Designing a Minibinder Against 6-Carboxy-5,6,7,8-Tetrahydropterin Synthase

A tyrosine sits on a helix of our target, bacterial 6-carboxy-5,6,7,8-tetrahydropterin synthase, offering both a ring to lean on and a hydroxyl to bond with. Around it lies a surface rich in charges, which we approach with a helical binder of 93 residues.

Target sequence: MMTYTCTKRYYNLPCAHRQHNHRGHCSKIHGYSRSFEFHCAAHELDENGFVFDFGNLKDLYEHLEYMCDHTLLINEEDPHLDLFRQMNEMELCKLRIVKNCGAEGMARYFLDYANELVRRKSSERVWVYRVTMYENDKNSATVELSGGTNA

Starting binder: GEEDSYMKDALKDIGEFLKGKGIKDLDEFKEYVKKKLKKASPEERKQQIEAGKEFEEKLKELIKNYPKIKSKEKKREAARDVVFRFHFFMGLL

Here is the predicted structure of the unmutated complex.
Amino acid sequence: MMTYTCTKRYYNLPCAHRQHNHRGHCSKIHGYSRSFEFHCAAHELDENGFVFDFGNLKDLYEHLEYMCDHTLLINEEDPHLDLFRQMNEMELCKLRIVKNCGAEGMARYFLDYANELVRRKSSERVWVYRVTMYENDKNSATVELSGGTNA
Amino acid sequence: GEEDSYMKDALKDIGEFLKGKGIKDLDEFKEYVKKKLKKASPEERKQQIEAGKEFEEKLKELIKNYPKIKSKEKKREAARDVVFRFHFFMGLL
């Protein structure tokens, strides 16, 4: 049985965040132009010979933009949420409150989102097995499904 | 307090997203959904309706049950799930 994979990358998602429990510079609001790399797998190709038609991923890109394009990502447990809510009300930021605003957390968030999207649109033929979020050229985080391409 | 904040944050996220699409109120939202469903293929429409029902059910549960939830973690999870279901539904439209 063959396994086919394909990759889709999204670039230029500038957003800010902070790691509220960090004892160093990462506890200050800072930003990256983030990028996300999605890895899809299937055991069979579609009628056009693709793992997945990238035209069916517009929804993923729009959600990436909503969450990570000129936004401020803040952890739902951040002790200063009220301040960030005020900034949002004053239109000083576009606040996005998340479970984990770091690279690993956002990679996991988008793995879950993309996987549900891709599985539904492909009638379970295709799945997302790996997501990497790049903070910059040097730093990234990857989340991968247990079993990888064997799902 | 904190408990009320999570549901308010979720509803604000949804409202701001809809405002960004030019959707001002519930009637306009219903019309937006109706128009999108009409354009969809039968298979796509089935997926969109299912996702819409999932969102609606989660939202109703959040509104009804939120005051009764004692765990802060469970309040956050419930609010997050509604937001996730909303954006997933909108993404399929």
């Amino acid at each position: 049985m063959m396994t086919y994979t394909c990759t889709k990358r999204y670039y230029n998602l500038p957003c800010a965040h902070r790691q509220h429990n960090h004892r160093g510079h990462c506890s200050k609001i800072h930003g990256y132009s983030r990028s996300f790399e999605f890895h899809c797998a299937a055991h069979e190709l579609d009628e056009n010979g693709f793992v997945f038609d990238f035209g069916n991923l517009k929804d993923l890109y729009e959600h990436l933009e909503y969450m990570c394009d000129h936004t401020l990502l803040i952890n739902e447990e951040d002790p200063h949420l009220d301040l960030f809510r005020q900034m949002n009300e004053m239109e000083l930021c576009k606040l996005r409150i998340v479970k984990n605003c770091g690279a690993e957390g956002m990679a996991r968030y988008f793995l879950d989102y993309a996987n549900e999207l891709v599985r539904r649109k492909s009638s379970e033929r295709v799945w997302v097995y790996r997501v990497t979020m790049y903070e910059n050229d040097k730093n990234s985080a990857t989340v991968e499904l247990s079993g990888g391409t064997n799902a | 307090g904190e408990e009320d904040s999570y549901m308010k944050d979720a509803l604000k996220d949804i409202g701001e997203f809809l405002k960004g699409k030019g959707i001002k109120d519930l009637d306009e939202f219903k019309e937006y959904v109706k128009k999108k469903l009409k354009k969809a293929s039968p298979e796509e429409r089935k997926q969109q309706i299912e996702a819409g029902k999932e969102f609606e059910e989660k939202l109703k549960e959040l509104i009804k049950n939120y005051p009764k939830i004692k765990s802060k973690e469970k309040k956050r999870e419930a609010a997050r799930d509604v937001v996730f279901r909303f954006h997933f539904f909108m993404g399929l439209l």

Every structure and effect here comes from computational prediction, not measurement. Each trial alters the baseline, the best design so far, and all substitutions are in the binder.

Trial 1 is p.Phe17Trp/p.Phe88Trp. Phe17, in helix 1, rests on target Tyr66, while Phe88, in helix 4, lies against target Tyr113, Glu116, Leu117 and Arg120. What happens to complex formation?

Result: It is predicted to be strongly disfavoured. No reliable pose emerges. The larger rings may crowd the interface, though we cannot blame either alone.

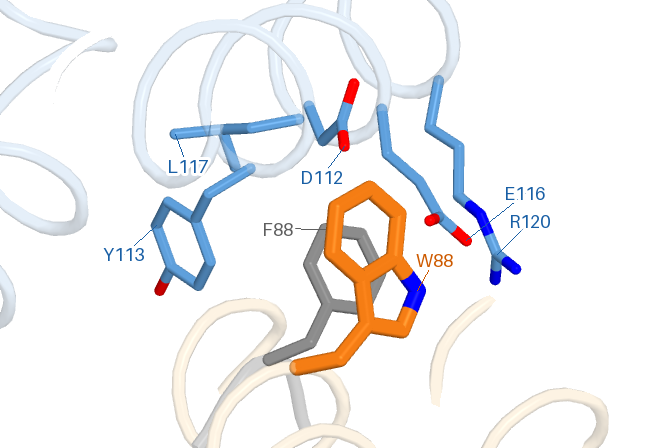
Here p.Phe88Trp is laid onto the earlier pose near target Tyr113, Glu116, Leu117 and Arg120, with the old side chain gray, the new one orange and target residues blue. These views use one predicted model apiece and draw its polar contacts as dashes; the discussion ignores those that don't recur across predictions.

Trial 2 is p.Asp9Glu/p.Leu92Lys. Asp9, in helix 1, forms a salt bridge with target Arg85 and touches Ile97. Leu92, ending helix 4, grazes target Asp59, Leu117 and Lys121. Would this variant bind less well than the baseline?

Result: Yes, far less well, the prediction says. The binder cannot be placed with confidence. Lysine may be repelled by target Lys121, or the longer glutamate may misalign the salt bridge.

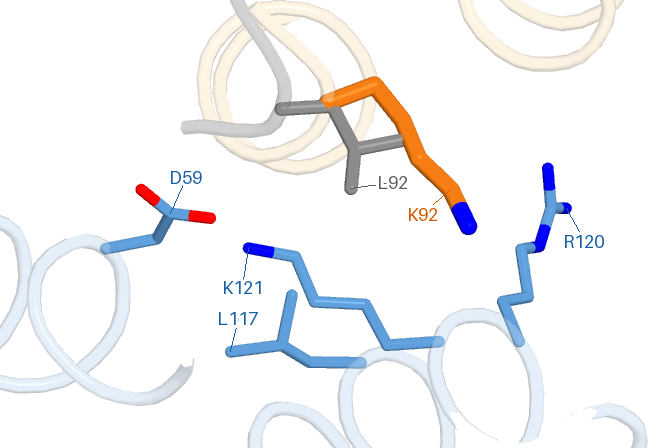
The p.Leu92Lys substitution is overlaid on the earlier pose beside target Asp59, Leu117 and Lys121.

Trial 3 is p.Phe17Lys/p.Glu50Gln. Phe17 leans on target Tyr66, and Glu50, in helix 3, brushes target Arg120. Would the binder bind better or worse?

Result: Better, by prediction, so this becomes the baseline. Lys17 still lies against Tyr66, Gln50 remains marginal, and binder Glu16 gains a salt bridge to target Arg96. Lysine's hydrocarbon stem seems an adequate replacement for the ring, though the substitutions share the credit.

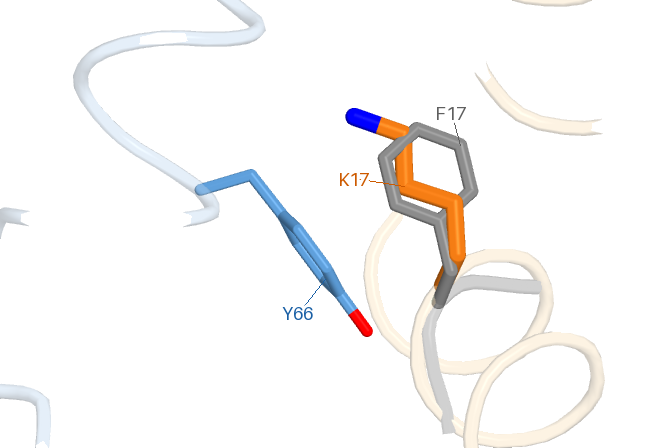
The p.Phe17Lys substitution is shown with target Tyr66.

Trial 4 is p.Ala51Glu/p.Leu92Thr. Ala51, in helix 3, hardly reaches target Arg120, and Leu92 now sits against target Leu117. Would this variant outcompete the baseline?

Result: Plausibly not; they are predicted to be evenly matched, and the baseline stays. Glu51 forms a salt bridge with Arg120, while Thr92 leaves Leu117 and only skims target Asp59. The gain and loss may cancel.

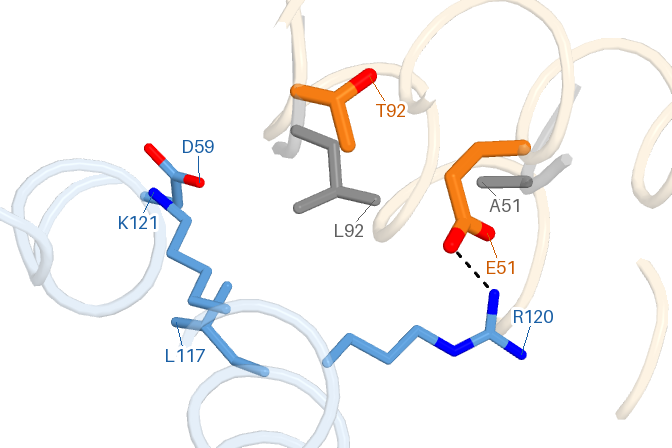
The p.Ala51Glu/p.Leu92Thr pair appears with target Asp59, Leu117, Arg120 and Lys121.

Trial 5 is p.Phe84Asn/p.Leu92Val. Phe84, in helix 4, covers target Tyr109, Asp112 and Tyr113, and Leu92 meets target Leu117. Should this pair be avoided?

Result: Yes, predicted binding drops steeply, leaving no trustworthy pose. Both substitutions remove nonpolar surface, and both new residues are poorer helix formers, so helix 4 itself may suffer.

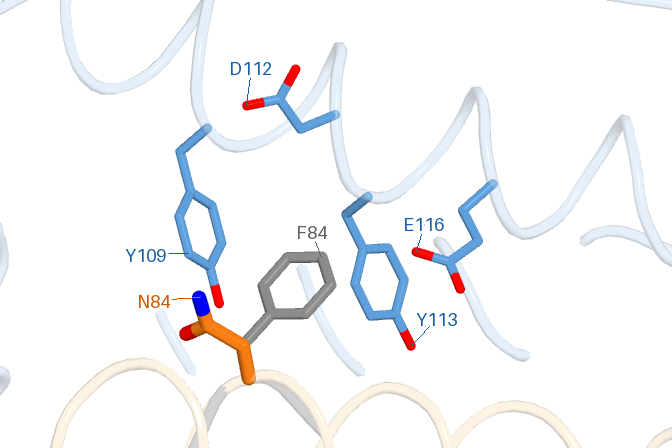
The p.Phe84Asn substitution is superimposed on the earlier pose by target Tyr109, Asp112 and Tyr113.

Trial 6 is p.Glu2Leu/p.Arg76Ala. Glu2, in helix 1, has no lasting target contact. Arg76, in helix 4, forms salt bridges with target Glu76 and Glu77. How does complex formation respond?

Result: It is predicted to be favoured, and we carry both forward. Leu2 makes no stable contact and Ala76 just grazes Glu76. However, binder Tyr6 now lies against Glu76 and hydrogen-bonds to Glu77, which also pairs with binder Lys72. These neighbours may compensate for the arginine.

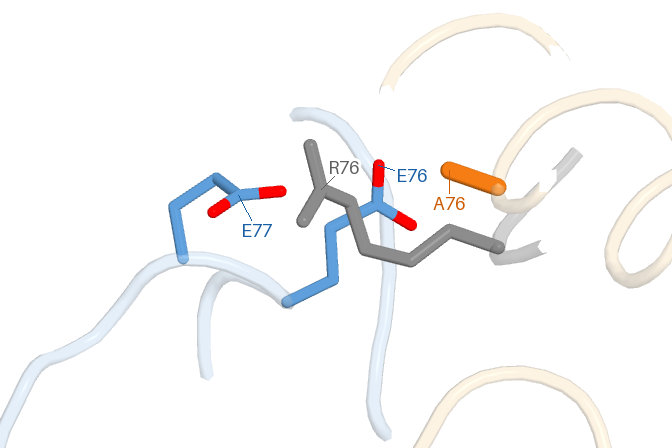
The p.Arg76Ala substitution is drawn beside target Glu76 and Glu77.

Trial 7 is p.Gln47Trp/p.His87Asn. Gln47, in helix 3, lightly touches target Arg120. His87, in helix 4, contacts target His63 and Tyr66. Would this variant bind less well than the baseline?

Result: Yes, it is expected to bind less well. Trp47 lies along target Arg120 and Lys121, but Asn87 retains only His63, and binder Asp13 loses its backbone hydrogen bond to Tyr66. A looser hold on that tyrosine may outweigh the added packing.

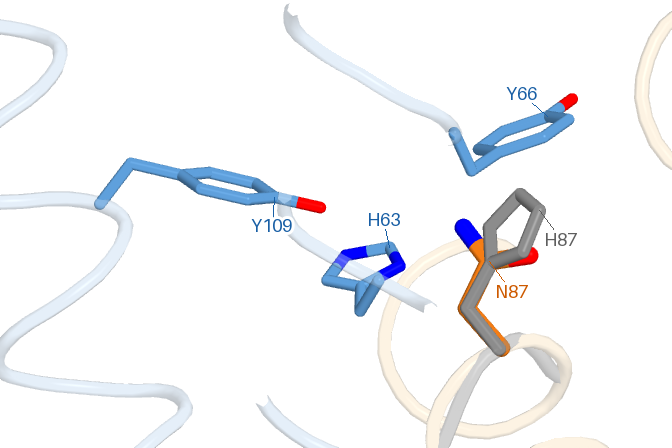
The p.His87Asn substitution is shown near target His63 and Tyr66.

Trial 8 is p.Ser5Asn/p.Phe88Ile. Ser5, in helix 1, hydrogen-bonds to target Arg85, and Phe88 spans target Tyr113, Glu116, Leu117 and Arg120. Does binding get better or worse?

Result: Better, as modelled, giving a new baseline. Asn5 scarcely reaches Arg85, and Ile88 keeps only Tyr113 and Glu116. Elsewhere, binder Tyr6 trades its hydrogen bond with target Glu77 for one to the Glu76 backbone, and binder Asp13 settles against target Tyr66. Perhaps a smaller nonpolar residue seats the binder better, but its effect is not isolated.

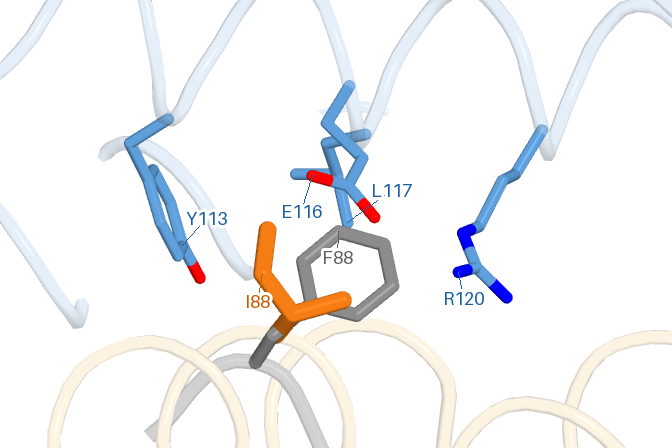
The p.Phe88Ile substitution appears among target Tyr113, Glu116, Leu117 and Arg120.

Trial 9 is p.Leu2Arg/p.Asp13Trp. Leu2 brushes target Asp82, while Asp13, in helix 1, touches target Tyr66 and hydrogen-bonds to it. Would this variant outcompete the baseline?

Result: No, it is predicted to lose. Arg2 grazes target Glu89, and Trp13 meets target Glu65 and Tyr66 without the hydrogen bonds. The pose moves, giving binder Lys17 salt bridges to target Glu62 and Glu65 but breaking the one between binder Asp9 and target Arg85. Bulk seems a poor substitute for aspartate's hydrogen bonding.

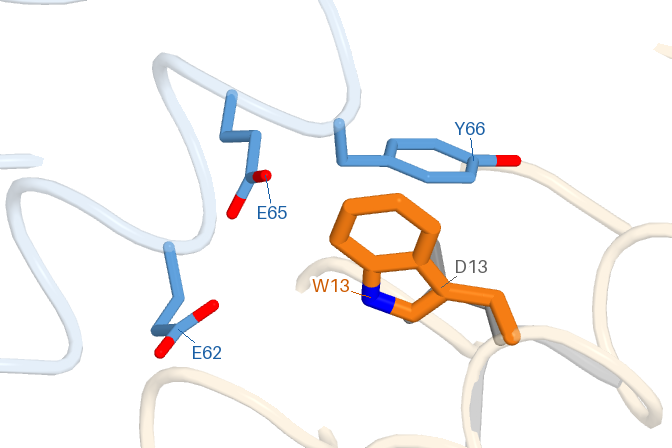
The p.Asp13Trp substitution is shown with target Glu62, Glu65 and Tyr66, the old binder laid onto the new pose.

Trial 10 is p.Leu2Glu/p.Ala76Arg, restoring two starting residues. Leu2 is barely in reach of target Asp82, and Ala76 now rests on target Glu76. Should this reversal be avoided?

Result: Not necessarily; it is predicted to be neutral, and the baseline stands. Glu2 has no steady partner. Arg76 recovers its salt bridges to target Glu76 and Glu77, while binder Tyr6 lets go of Glu76. These look like alternative ways to hold one acidic loop, and the advantage seen in trial 6 evidently depends on context.

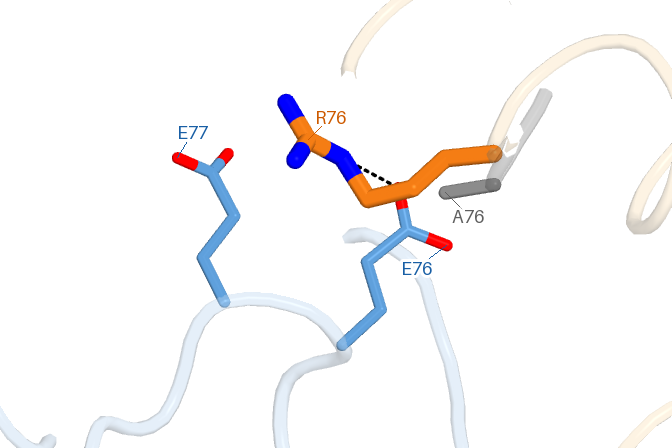
The p.Ala76Arg substitution is drawn with target Glu76 and Glu77.

Trial 11 is p.Arg80Asn/p.Gly91Tyr, both in helix 4. Arg80 forms a salt bridge with target Glu76 and lies against Lys99 despite their like charge. Gly91 skims target Asp59, Tyr113, Leu117 and Lys121. What becomes of complex formation?

Result: It is predicted to be heavily disfavoured, with no dependable pose. Tyrosine may not fit where glycine sat, and asparagine cannot make the salt bridge. Either could be responsible.

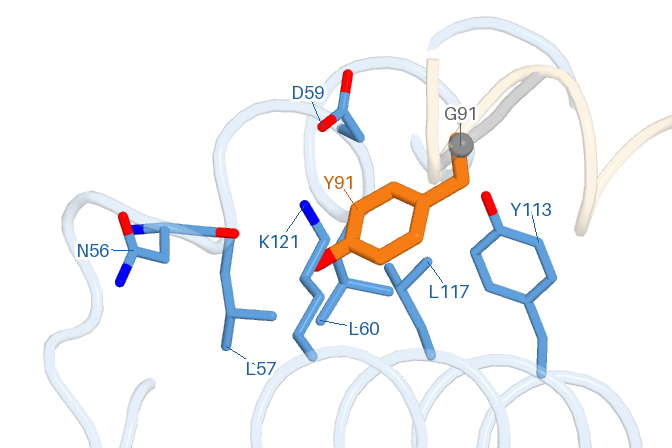
The p.Gly91Tyr substitution is placed on the earlier pose amid target Asp59, Tyr113, Leu117 and Lys121.

Trial 12 is p.Asp13Thr/p.Gln47Met. Asp13 hydrogen-bonds to target Tyr66, and Gln47 now rests against target Arg120. Would this variant bind less well than the baseline?

Result: Yes, much less well, by prediction. Thr13 touches Tyr66 without hydrogen bonding, and Met47 hardly meets Arg120. The binder shifts, and its Lys12 loses a salt bridge to target Glu89. Both replacements of Asp13 thus accompany a displaced pose, suggesting that it positions helix 1, although neither comes alone.

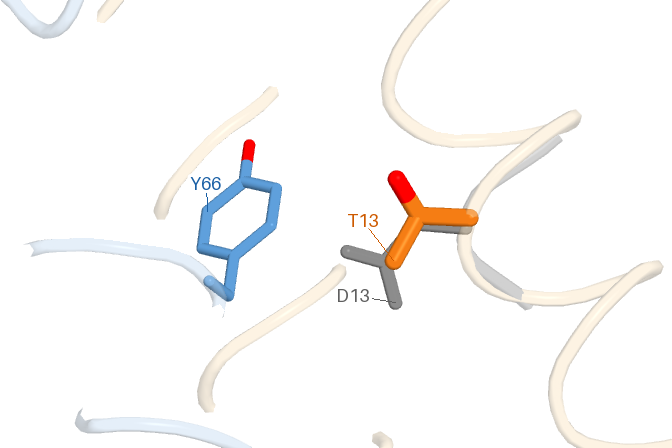
The p.Asp13Thr substitution faces target Tyr66, with the old binder overlaid on the new pose.

Trial 13 is p.Phe84Gln/p.Ile88Gln. Phe84 contacts target Asp112 and Tyr113, and Ile88 contacts target Tyr113 and Glu116. Would binding be better or worse?

Result: Worse, according to the prediction. Gln84 makes no lasting contact, while Gln88 keeps both partners and adds a hydrogen bond to the Tyr113 backbone. That bond probably cannot repay the loss of nonpolar cover over Tyr113.

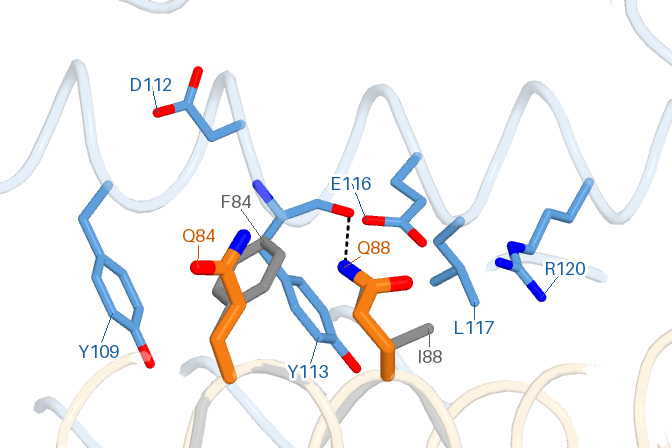
The p.Phe84Gln/p.Ile88Gln pair is shown against target Asp112, Tyr113 and Glu116.

Trial 14 is p.Glu16Tyr/p.Phe84Thr. Glu16, in helix 1, touches target Tyr66 and forms a salt bridge with Arg96. Phe84 lies on target Asp112 and Tyr113. Would this variant outcompete the baseline?

Result: Plausibly not; the prediction has them level, so neither substitution is kept. Tyr16 contacts Tyr66 and hydrogen-bonds to target Asn88, Thr84 disengages, and binder Lys17 gains a hydrogen bond to target His63. So Phe84 can go in this setting, perhaps because helix 1 compensates and Ile88 remains.

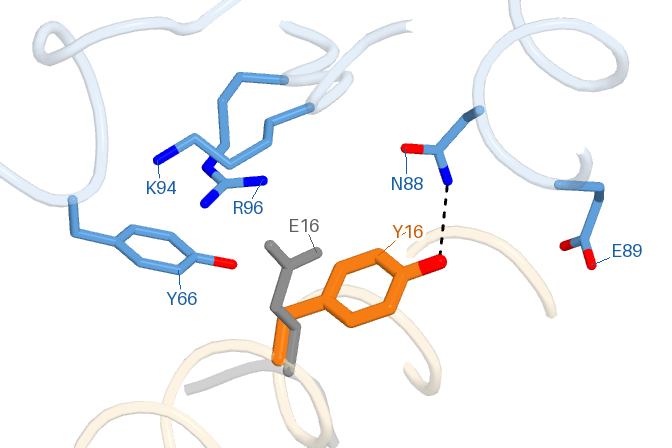
The p.Glu16Tyr substitution appears with target Tyr66, Asn88 and Arg96.

Trial 15 is p.Asn5Ile/p.Ala51Asp. Asn5 grazes target Arg85, and Ala51 grazes target Arg120. Should this pair be avoided?

Result: Yes, predicted binding drops. Ile5 packs against Arg85 and Asp51 forms a salt bridge with Arg120, but binder Tyr6 loses target Glu76. That loss also occurs in the neutral trial 10, though with Arg76 taking over, so the contacts only partly explain the outcome.

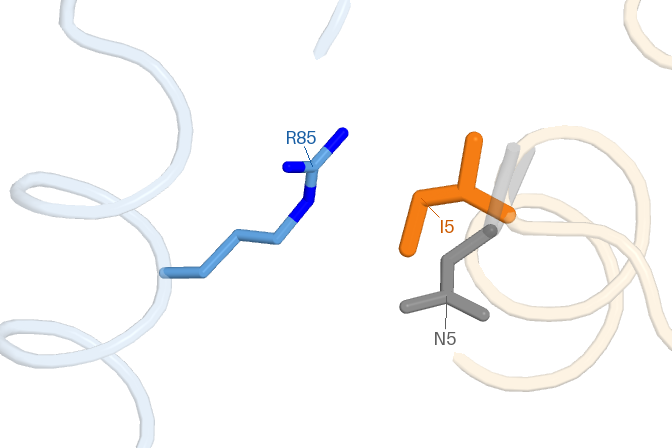
The p.Asn5Ile substitution is drawn beside target Arg85.

The best design is therefore that of trial 8, p.Glu2Leu/p.Ser5Asn/p.Phe17Lys/p.Glu50Gln/p.Arg76Ala/p.Phe88Ile. It has a confidently modelled interface and is predicted to bind far better than the start.

Final binder: GLEDNYMKDALKDIGEKLKGKGIKDLDEFKEYVKKKLKKASPEERKQQIQAGKEFEEKLKELIKNYPKIKSKEKKAEAARDVVFRFHIFMGLL

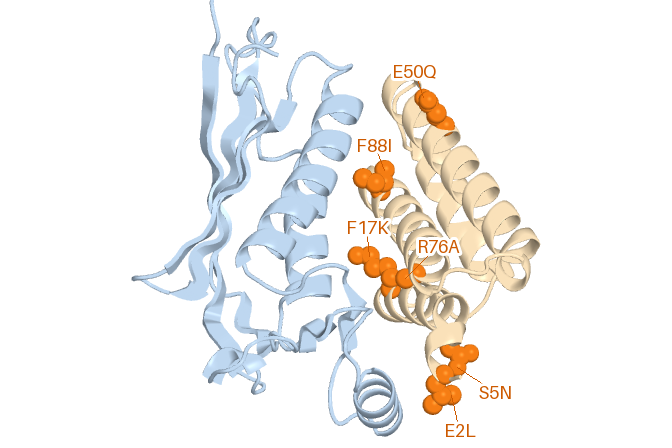
The final complex shows the target in pale blue, the binder in pale orange and side chains that differ from the start as orange spheres.

What does this target want? Around its Tyr66, the predictions favour a hydrogen-bonding aspartate at binder position 13, histidine at 87 and lysine at 17. Over its Tyr113, they favour a moderately sized nonpolar residue at 88, with Phe84 alongside but not indispensable. Near its Leu117, they favour keeping the binder's tiny Gly91 and nonpolar Leu92.

The preferred design also matches charges: binder Asp9, Lys12, Glu16 and Lys21 pair with target Arg85, Glu89, Arg96 and Glu62, and binder Glu54, Arg80 and Arg85 with target Arg120, Glu76 and Glu116. The target's acidic loop accepts further support from either Tyr6 or Arg76 of the binder.

Since substitutions come in pairs, the cautions are inferences. The predictions argue against replacing the binder's Asp13, adding bulky rings at 88 or 91, putting lysine at 92, or making 84 and 88 polar together. Nor do they reward every new salt bridge: neither variant with an acid at 51 comes out ahead.